Interviewer: The starting design is a 93-residue minibinder against a bacterial HipA N-terminal subdomain 1 domain-containing protein.

Target: MRKAAIYYKDFLAGILTETDDGDYTFQYDENFIAEHPKESISLTMPVQSKAYTEKRLFPFFEGLIPEGWLLDIASKNWKINPNDRMGLLLACCQNCIGAVSVQPIPNEDV

Starting binder: SMSVEEILDLVKDLNEKLESGNYSLKDVKKQMVQILDGMIEYMDDEGAKQKLIDIKRKVENDELSIKELKKHARDLMKLADLIEVAEEKARNN

A model of the two together, with the target as the first chain:
């Protein structure tokens, strides 16, 4: 299980989770819903209280992952598996420009 | 030579300028060449170096549109994240 805190304009927007079954959930933060109900991370993921659930990484987050020569550099120079989309997101997207950033959450289960 | 932290700071500053619209093209190009020089020196893989050298040449020769410069600036931000993760891993071994 891997998790990331998703920030919108320095506010915690929600938690992205990759489950042990390989499913993905995104849960908006309760305080974010209350204080910023119209400031979604993406037009495809409006602010709501119910978690989003998908069998694959949400397209919005896939769009943040490097492609082309940068993906080649990552896989070759640092031996990152290019098929590990969640791993690439956690490695590459902490300092994203724009409204959204991805902060890895350390694994609580040892 | 430029430290990893200096590279990261320059990349962040460049992308903030481009997002805000408060920049001159000359200053963007100069800063991008500085970043590329630092990253070229950092890389061990010759293929990675050559790709960055090719981008630097295009910037210096005015071969890139503002849209292409913005795309490369975003890609350089992502490369900076990878460098930061690699540096943290090296410190923790």
């Amino acid at each position: 299980m891997r998790k990331a805190a998703i920030y919108y304009k320095d506010f915690l927007a929600g938690i992205l989770t990759e489950t042990d079954d390989g499913d993905y959930t995104f849960q908006y933060d309760e305080n974010f819903i209350a204080e910023h109900p119209k400031e979604s991370i993406s037009l495809t993921m409006p602010v709501q209280s119910k978690a989003y659930t998908e069998k694959r990484l949400f397209p919005f987050f896939e769009g943040l992952i490097p492609e082309g020569w940068l993906l080649d550099i990552a896989s070759k120079n640092w031996k990152i598996n290019p098929n590990d989309r969640m791993g690439l997101l956690l490695a590459c997207c902490q300092n994203c420009i724009g409204a959204v950033s991805v902060q890895p959450i350390p694994n609580e289960d040892v | 030579s430029m430290s990893v932290e200096e590279i990261l700071d320059l990349v962040k500053d460049l992308n903030e300028k481009l997002e805000s619209g408060n920049y001159s093209l000359k200053d963007v190009k100069k800063q991008m060449v500085q970043i590329l020089d630092g990253m070229i020196e950092y890389m061990d893989d010759e293929g990675a170096k050559q790709k960055l050298i090719d981008i630097k040449r295009k910037v210096e020769n005015d071969e890139l549109s503002i849209k292409e410069l913005k795309k490369h600036a975003r890609d350089l931000m992502k490369l900076a994240d990878l460098i930061e993760v690699a540096e943290e891993k090296a410190r923790n071994n």

How does it sit?

Designer: All structures and effects on binding here are predictions, with no experiment behind them. The binder's helix 4 lies across the target's Leu70, Trp78, Cys92 and Asn95. Helix 3 covers target Trp69 and Ile73, the loop before it meets target Asn77 and Trp78, and helix 1 reaches target Ile97.

Interviewer: The first candidate mutates the binder with Lys51→Tyr/Leu52→Phe. What happens?

Designer: Both original residues, in helix 3, rest on target Trp69. The pair is expected to reduce affinity. No reliable pose emerges, so crowding by the two rings is only a guess.

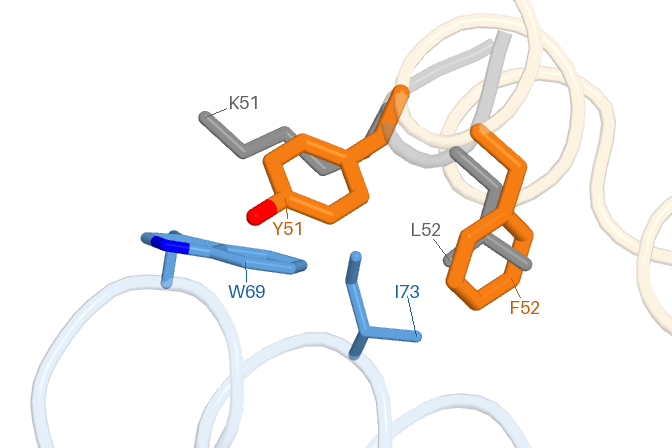
Lys51→Tyr/Leu52→Phe beside target Trp69 and Ile73, with old side chains gray, new ones orange and target residues blue. Throughout, dashed lines are the polar contacts of just the one model drawn; a bond that most other predictions lack is treated as absent in the text.

Interviewer: And Glu19→Ile/Asp75→Leu/Lys78→Gln/Leu82→Gln?

Designer: Glu19 touches target Ile97, and Asp75 grazes target Trp69 and Leu70. Lys78 hydrogen-bonds to the target's Leu64 backbone, while Leu82 sits against target Ala74, Trp78 and Cys92. Predicted affinity falls, again without a dependable pose. Polar glutamine may suit Leu82's greasy site poorly.

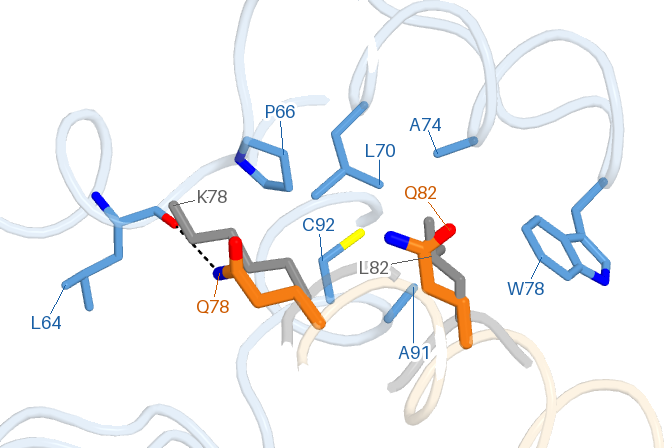
Leu82→Gln and Lys78→Gln near target Leu64, Trp78 and Cys92.

Interviewer: What about Lys12→Leu/Met43→Glu?

Designer: Lys12 in helix 1 brushes target Asn95, and the loop's Met43 leans on target Trp78. Affinity is expected to stay similar. Neither replacement holds a contact and some helix 4 packing disappears, so the contacts don't explain this tolerance.

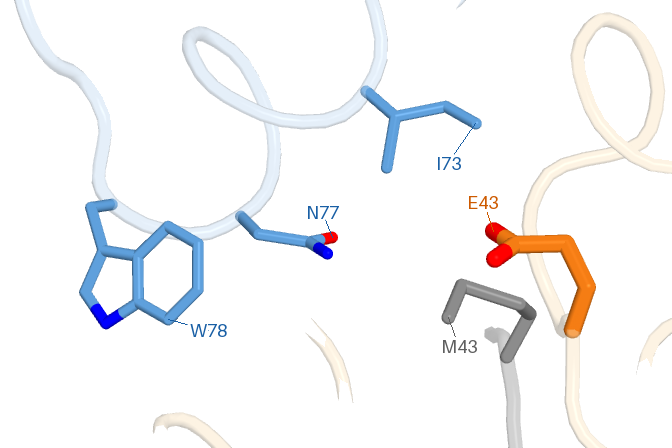
Met43→Glu near target Ile73, Asn77 and Trp78.

Interviewer: Leu79→Ile/Asp81→Trp, in helix 4?

Designer: Leu79 touches target Leu70 and Trp78, and Asp81 hydrogen-bonds to target Asn95. Little change in affinity is predicted. Ile79 meets target Trp69 and Leu70, while Trp81 lies along target Cys92, Gln94 and Asn95 and bonds to the Ala91 backbone, perhaps offsetting the lost bonds.

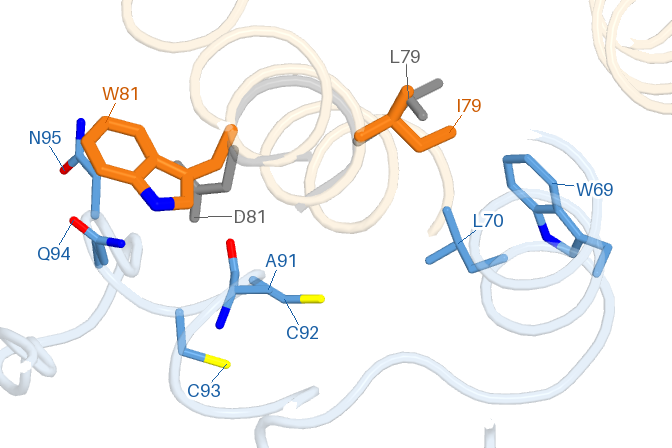
Asp81→Trp and Leu79→Ile with target Leu70, Ala91 and Asn95.

Interviewer: How does Glu19→Phe/Asp45→Gly/Leu79→Tyr/Val85→Ser fare?

Designer: On the target, Glu19 meets Ile97, Asp45 meets Asn77, Leu79 meets Leu70 and Trp78, and Val85 meets Ala91. This candidate is expected to reduce affinity. Tyrosine may be too bulky at 79, but there is no trustworthy pose to check.

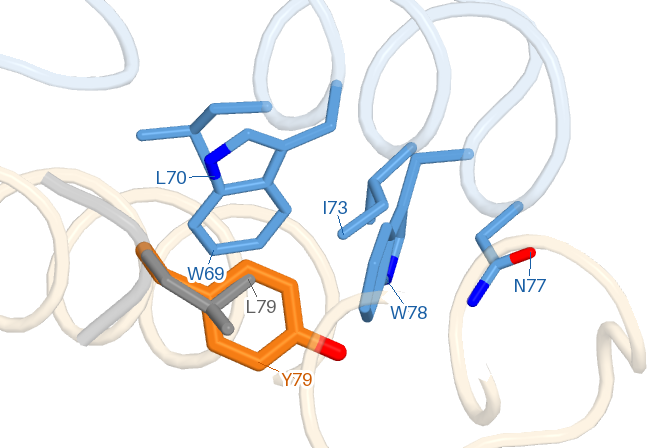
Leu79→Tyr among target Trp69, Leu70 and Trp78.

Interviewer: And Tyr42→Ala/Leu82→Phe?

Designer: Tyr42 in helix 2 skims target Trp78, which Leu82 contacts along with target Ala74 and Cys92. Expected affinity holds level, so the parent sequence is still the starting one. Phe82 additionally reaches target Pro66, Ile80, Leu88 and Ala91. Losing the tyrosine might mask a benefit, or the extra packing might add little here.

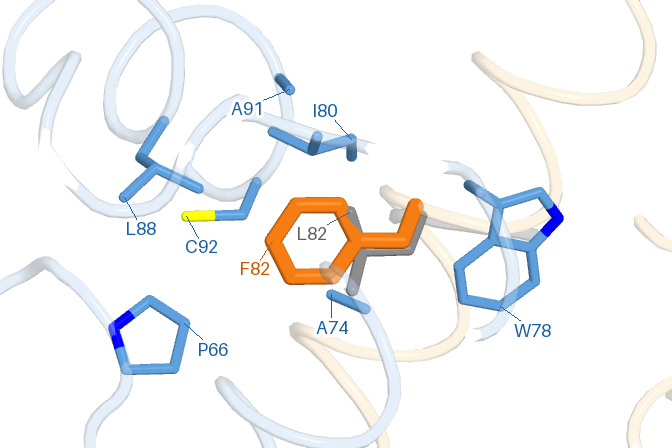
Leu82→Phe among target Pro66, Trp78, Ile80 and Leu88.

Interviewer: What of Asp45→Thr/Ala48→Ser?

Designer: Asp45, in the loop, touches target Asn77, and Ala48, in helix 3, touches target Ile73. Together the mutations are expected to enhance affinity, and they enter the parent sequence. Thr45's backbone and Ser48 both hydrogen-bond to target Asn77, whose amide can donate and accept such bonds. That plausibly anchors the loop. Binder Lys51 also leaves target Trp69 for a salt bridge with target Asp72.

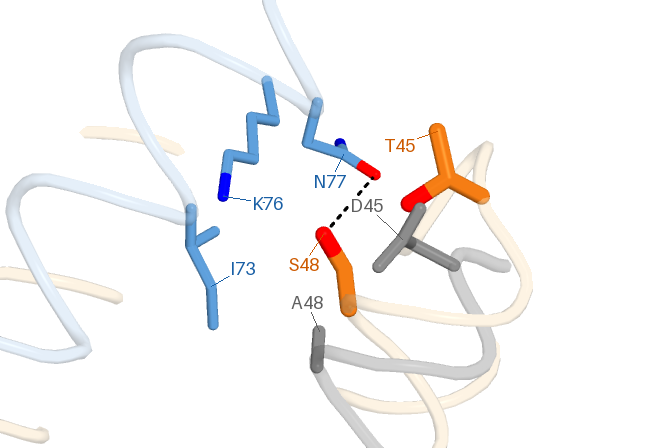
Ala48→Ser and Asp45→Thr beside target Ile73, Lys76 and Asn77.

Interviewer: Lys12→Asp/Tyr42→Glu/Leu76→Val/Asp81→Ile?

Designer: Lys12 now rests on target Asn95, Tyr42 and Leu76 make only glancing contacts, and Asp81 hydrogen-bonds to target Gln94 and Asn95. Reduced affinity is expected. Ile81 keeps only target Cys92, and binder Asn15 and Met77 lose target Ile97. Isoleucine's side chain cannot hydrogen-bond, which may release this target loop.

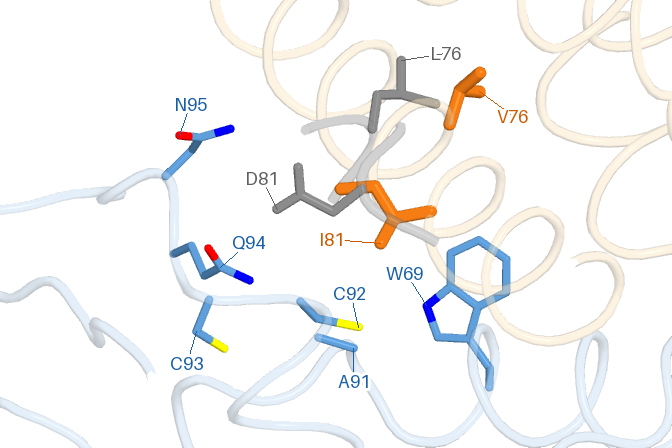
Asp81→Ile and Leu76→Val with target Trp69, Cys92 and Asn95.

Interviewer: What does Gly38→Ala/Lys51→Thr do?

Designer: Gly38 in helix 2 has no stable target contact, while Lys51 pairs with target Asp72 and touches Ile73. The candidate is expected to enhance affinity and becomes the parent sequence. Thr51 nestles against target Trp69 and Ile73, and binder His72 gains a hydrogen bond to that tryptophan. A compact residue may fit better there, though Ala38, still without a contact, could help by steadying its helix.

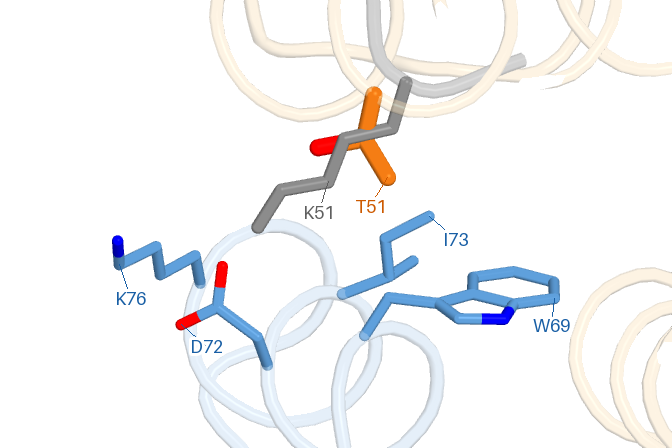
Lys51→Thr beside target Trp69, Asp72 and Ile73.

Interviewer: And Leu8→Phe/Lys12→Phe/Asp81→Asn/Leu82→Phe?

Designer: Leu8 grazes target Asn95, Lys12 and Asp81 hydrogen-bond to it, and Leu82 lies by target Trp78 and Cys92. These mutations are expected to enhance affinity greatly, and all join the parent sequence. Phe8 and Phe12 cover target Asn95, with Phe12 also reaching Ile97. Asn81 bonds to the target's Cys92 and Asn95 backbones and the Asn95 side chain. Phe82 fills the hydrophobic pocket out to target Pro66, Ile80 and Leu88. Since Phe82 brought no net gain earlier, the benefit may come from the other mutations or the combination.

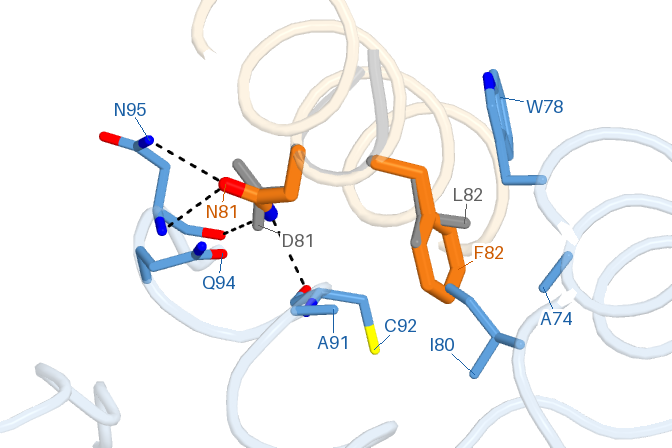
Leu82→Phe and Asp81→Asn with target Trp78, Ile80, Cys92 and Asn95.

Interviewer: How about Thr45→Asp/Val85→Leu?

Designer: Thr45's backbone bonds to target Asn77, and Val85 in helix 4 touches target Ala91. A large reduction in affinity is predicted. Both contacts survive, and Asp45 adds target Lys76, but Ser48 loses its packing against target Asn77, as does Phe12 against target Asn95. Aspartate may subtly shift how the binder sits.

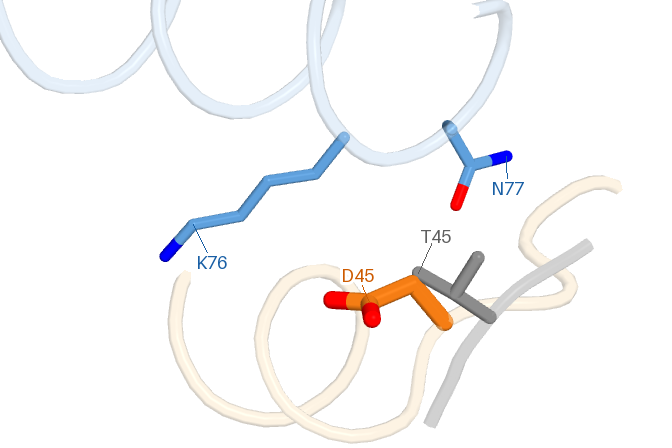
Thr45→Asp beside target Lys76 and Asn77.

Interviewer: Phe12→Arg/Glu16→Arg/Asn22→Asp/Phe82→Leu?

Designer: Phe12 covers target Asn95 and Ile97, Phe82 fills the pocket, and Glu16 and Asn22 make no lasting contact. This set is expected to reduce affinity sharply. Arg12 only brushes target Asn95, and Leu82 retains just target Trp78 and Cys92. Lost aromatic packing is the likely cause.

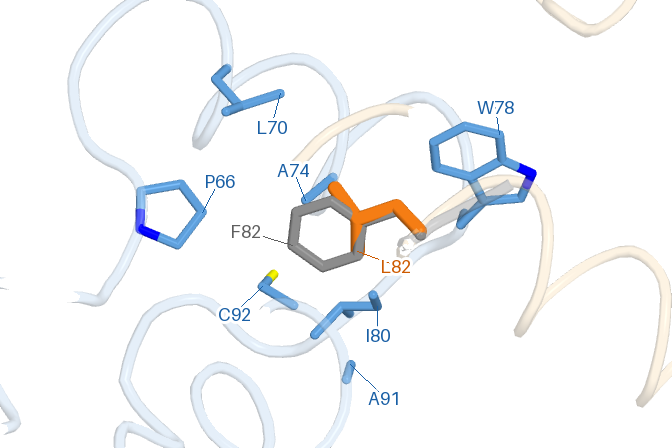
Phe82→Leu among target Pro66, Trp78, Ile80 and Cys92.

Interviewer: What happens with Thr45→Asp/Glu84→Gln?

Designer: Thr45 holds target Asn77, while Glu84 in helix 4 hardly reaches target Asn95. Predicted affinity drops steeply. Gln84 stays marginal, and binder Ser48 and Phe12 lose the same packing as before, which points toward Asp45.

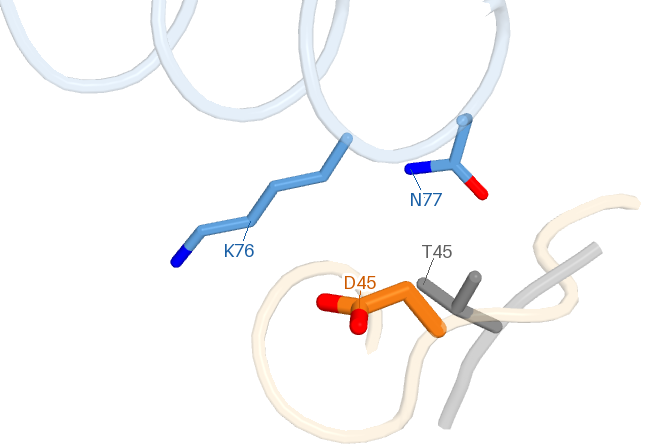
Thr45→Asp with target Lys76 and Asn77.

Interviewer: And Lys67→Ala/Val85→Leu?

Designer: Lys67 in helix 4 has no regular target partner, and Val85 meets target Ala91. Affinity is expected to be about unchanged, so the parent sequence stays. Leu85 keeps that contact, suggesting it was not the main problem when paired with Asp45.

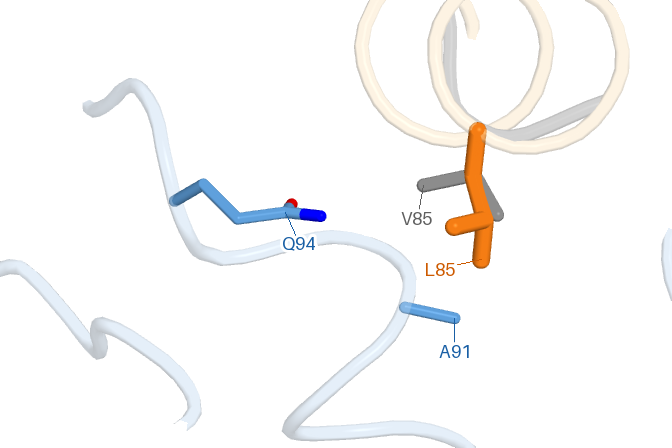
Val85→Leu near target Ala91 and Gln94.

Interviewer: Met43→Gln/Asn81→Gly/Ile83→Tyr/Val85→Asp?

Designer: Met43 and Ile83 lean on target Trp78, Asn81 bonds to target Cys92 and Asn95, and Val85 touches target Ala91. The combination is expected to reduce affinity greatly. Gly81 holds nothing, Gln43 barely reaches the target, and binder Phe8 and Phe12 lose their packing. New hydrogen bonds, from Tyr83 to target Asn77 and Asp85 to target Asn95, apparently cannot compensate.

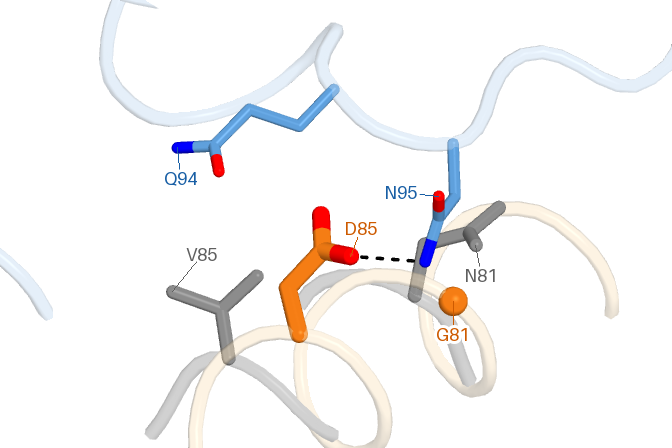
Asn81→Gly and Val85→Asp near target Gln94 and Asn95, with the old binder laid onto the new pose.

Interviewer: What about Asn22→Asp/Thr45→Asp?

Designer: Asn22 sits in a loop without steady target contact, and Thr45 bonds to target Asn77. Much lower affinity is expected. Asp22 gains no contact and the backbone bond persists, yet binder Ser48 and Phe12 again lose packing. Asp45 is the common suspect, although it never appears as a lone mutation.

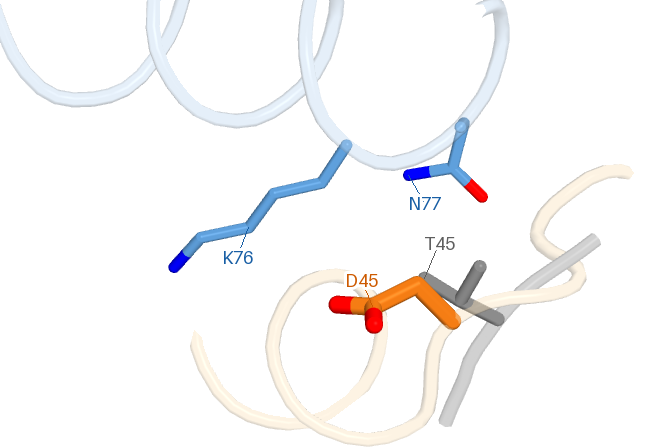
Thr45→Asp next to target Lys76 and Asn77.

Interviewer: Which design comes out best overall?

Designer: The one carrying Leu8→Phe/Lys12→Phe/Gly38→Ala/Asp45→Thr/Ala48→Ser/Lys51→Thr/Asp81→Asn/Leu82→Phe. Its interface is modelled with confidence, and its expected affinity is far above the starting design's.

Final binder: SMSVEEIFDLVFDLNEKLESGNYSLKDVKKQMVQILDAMIEYMDTEGSKQTLIDIKRKVENDELSIKELKKHARDLMKLANFIEVAEEKARNN

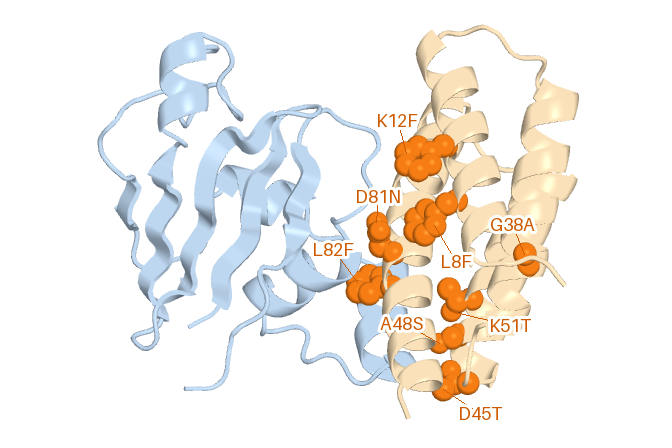
The final complex, with the target pale blue, the binder pale orange and side chains that differ from the start as orange spheres.

Interviewer: So what does this target want from a binder?

Designer: The predictions favor hydrophobic packing flanked by neutral hydrogen-bonding groups, though the mutations came in sets, so individual roles are inferred. In helix 4, that means phenylalanine at 82 for the pocket beside target Trp78, aliphatic residues at 79, 83 and 85, and asparagine at 81 to grip the target's Asn95 loop. Aromatic rings at binder positions 8 and 12 cover that same loop. Small hydroxyl-bearing residues suit 45 and 48, by target Asn77, and 51, by target Trp69 and Ile73.

The predictions argue against restoring aspartate at 45, removing side-chain hydrogen bonding at 81, making 82 smaller or polar, and placing rings at both 51 and 52.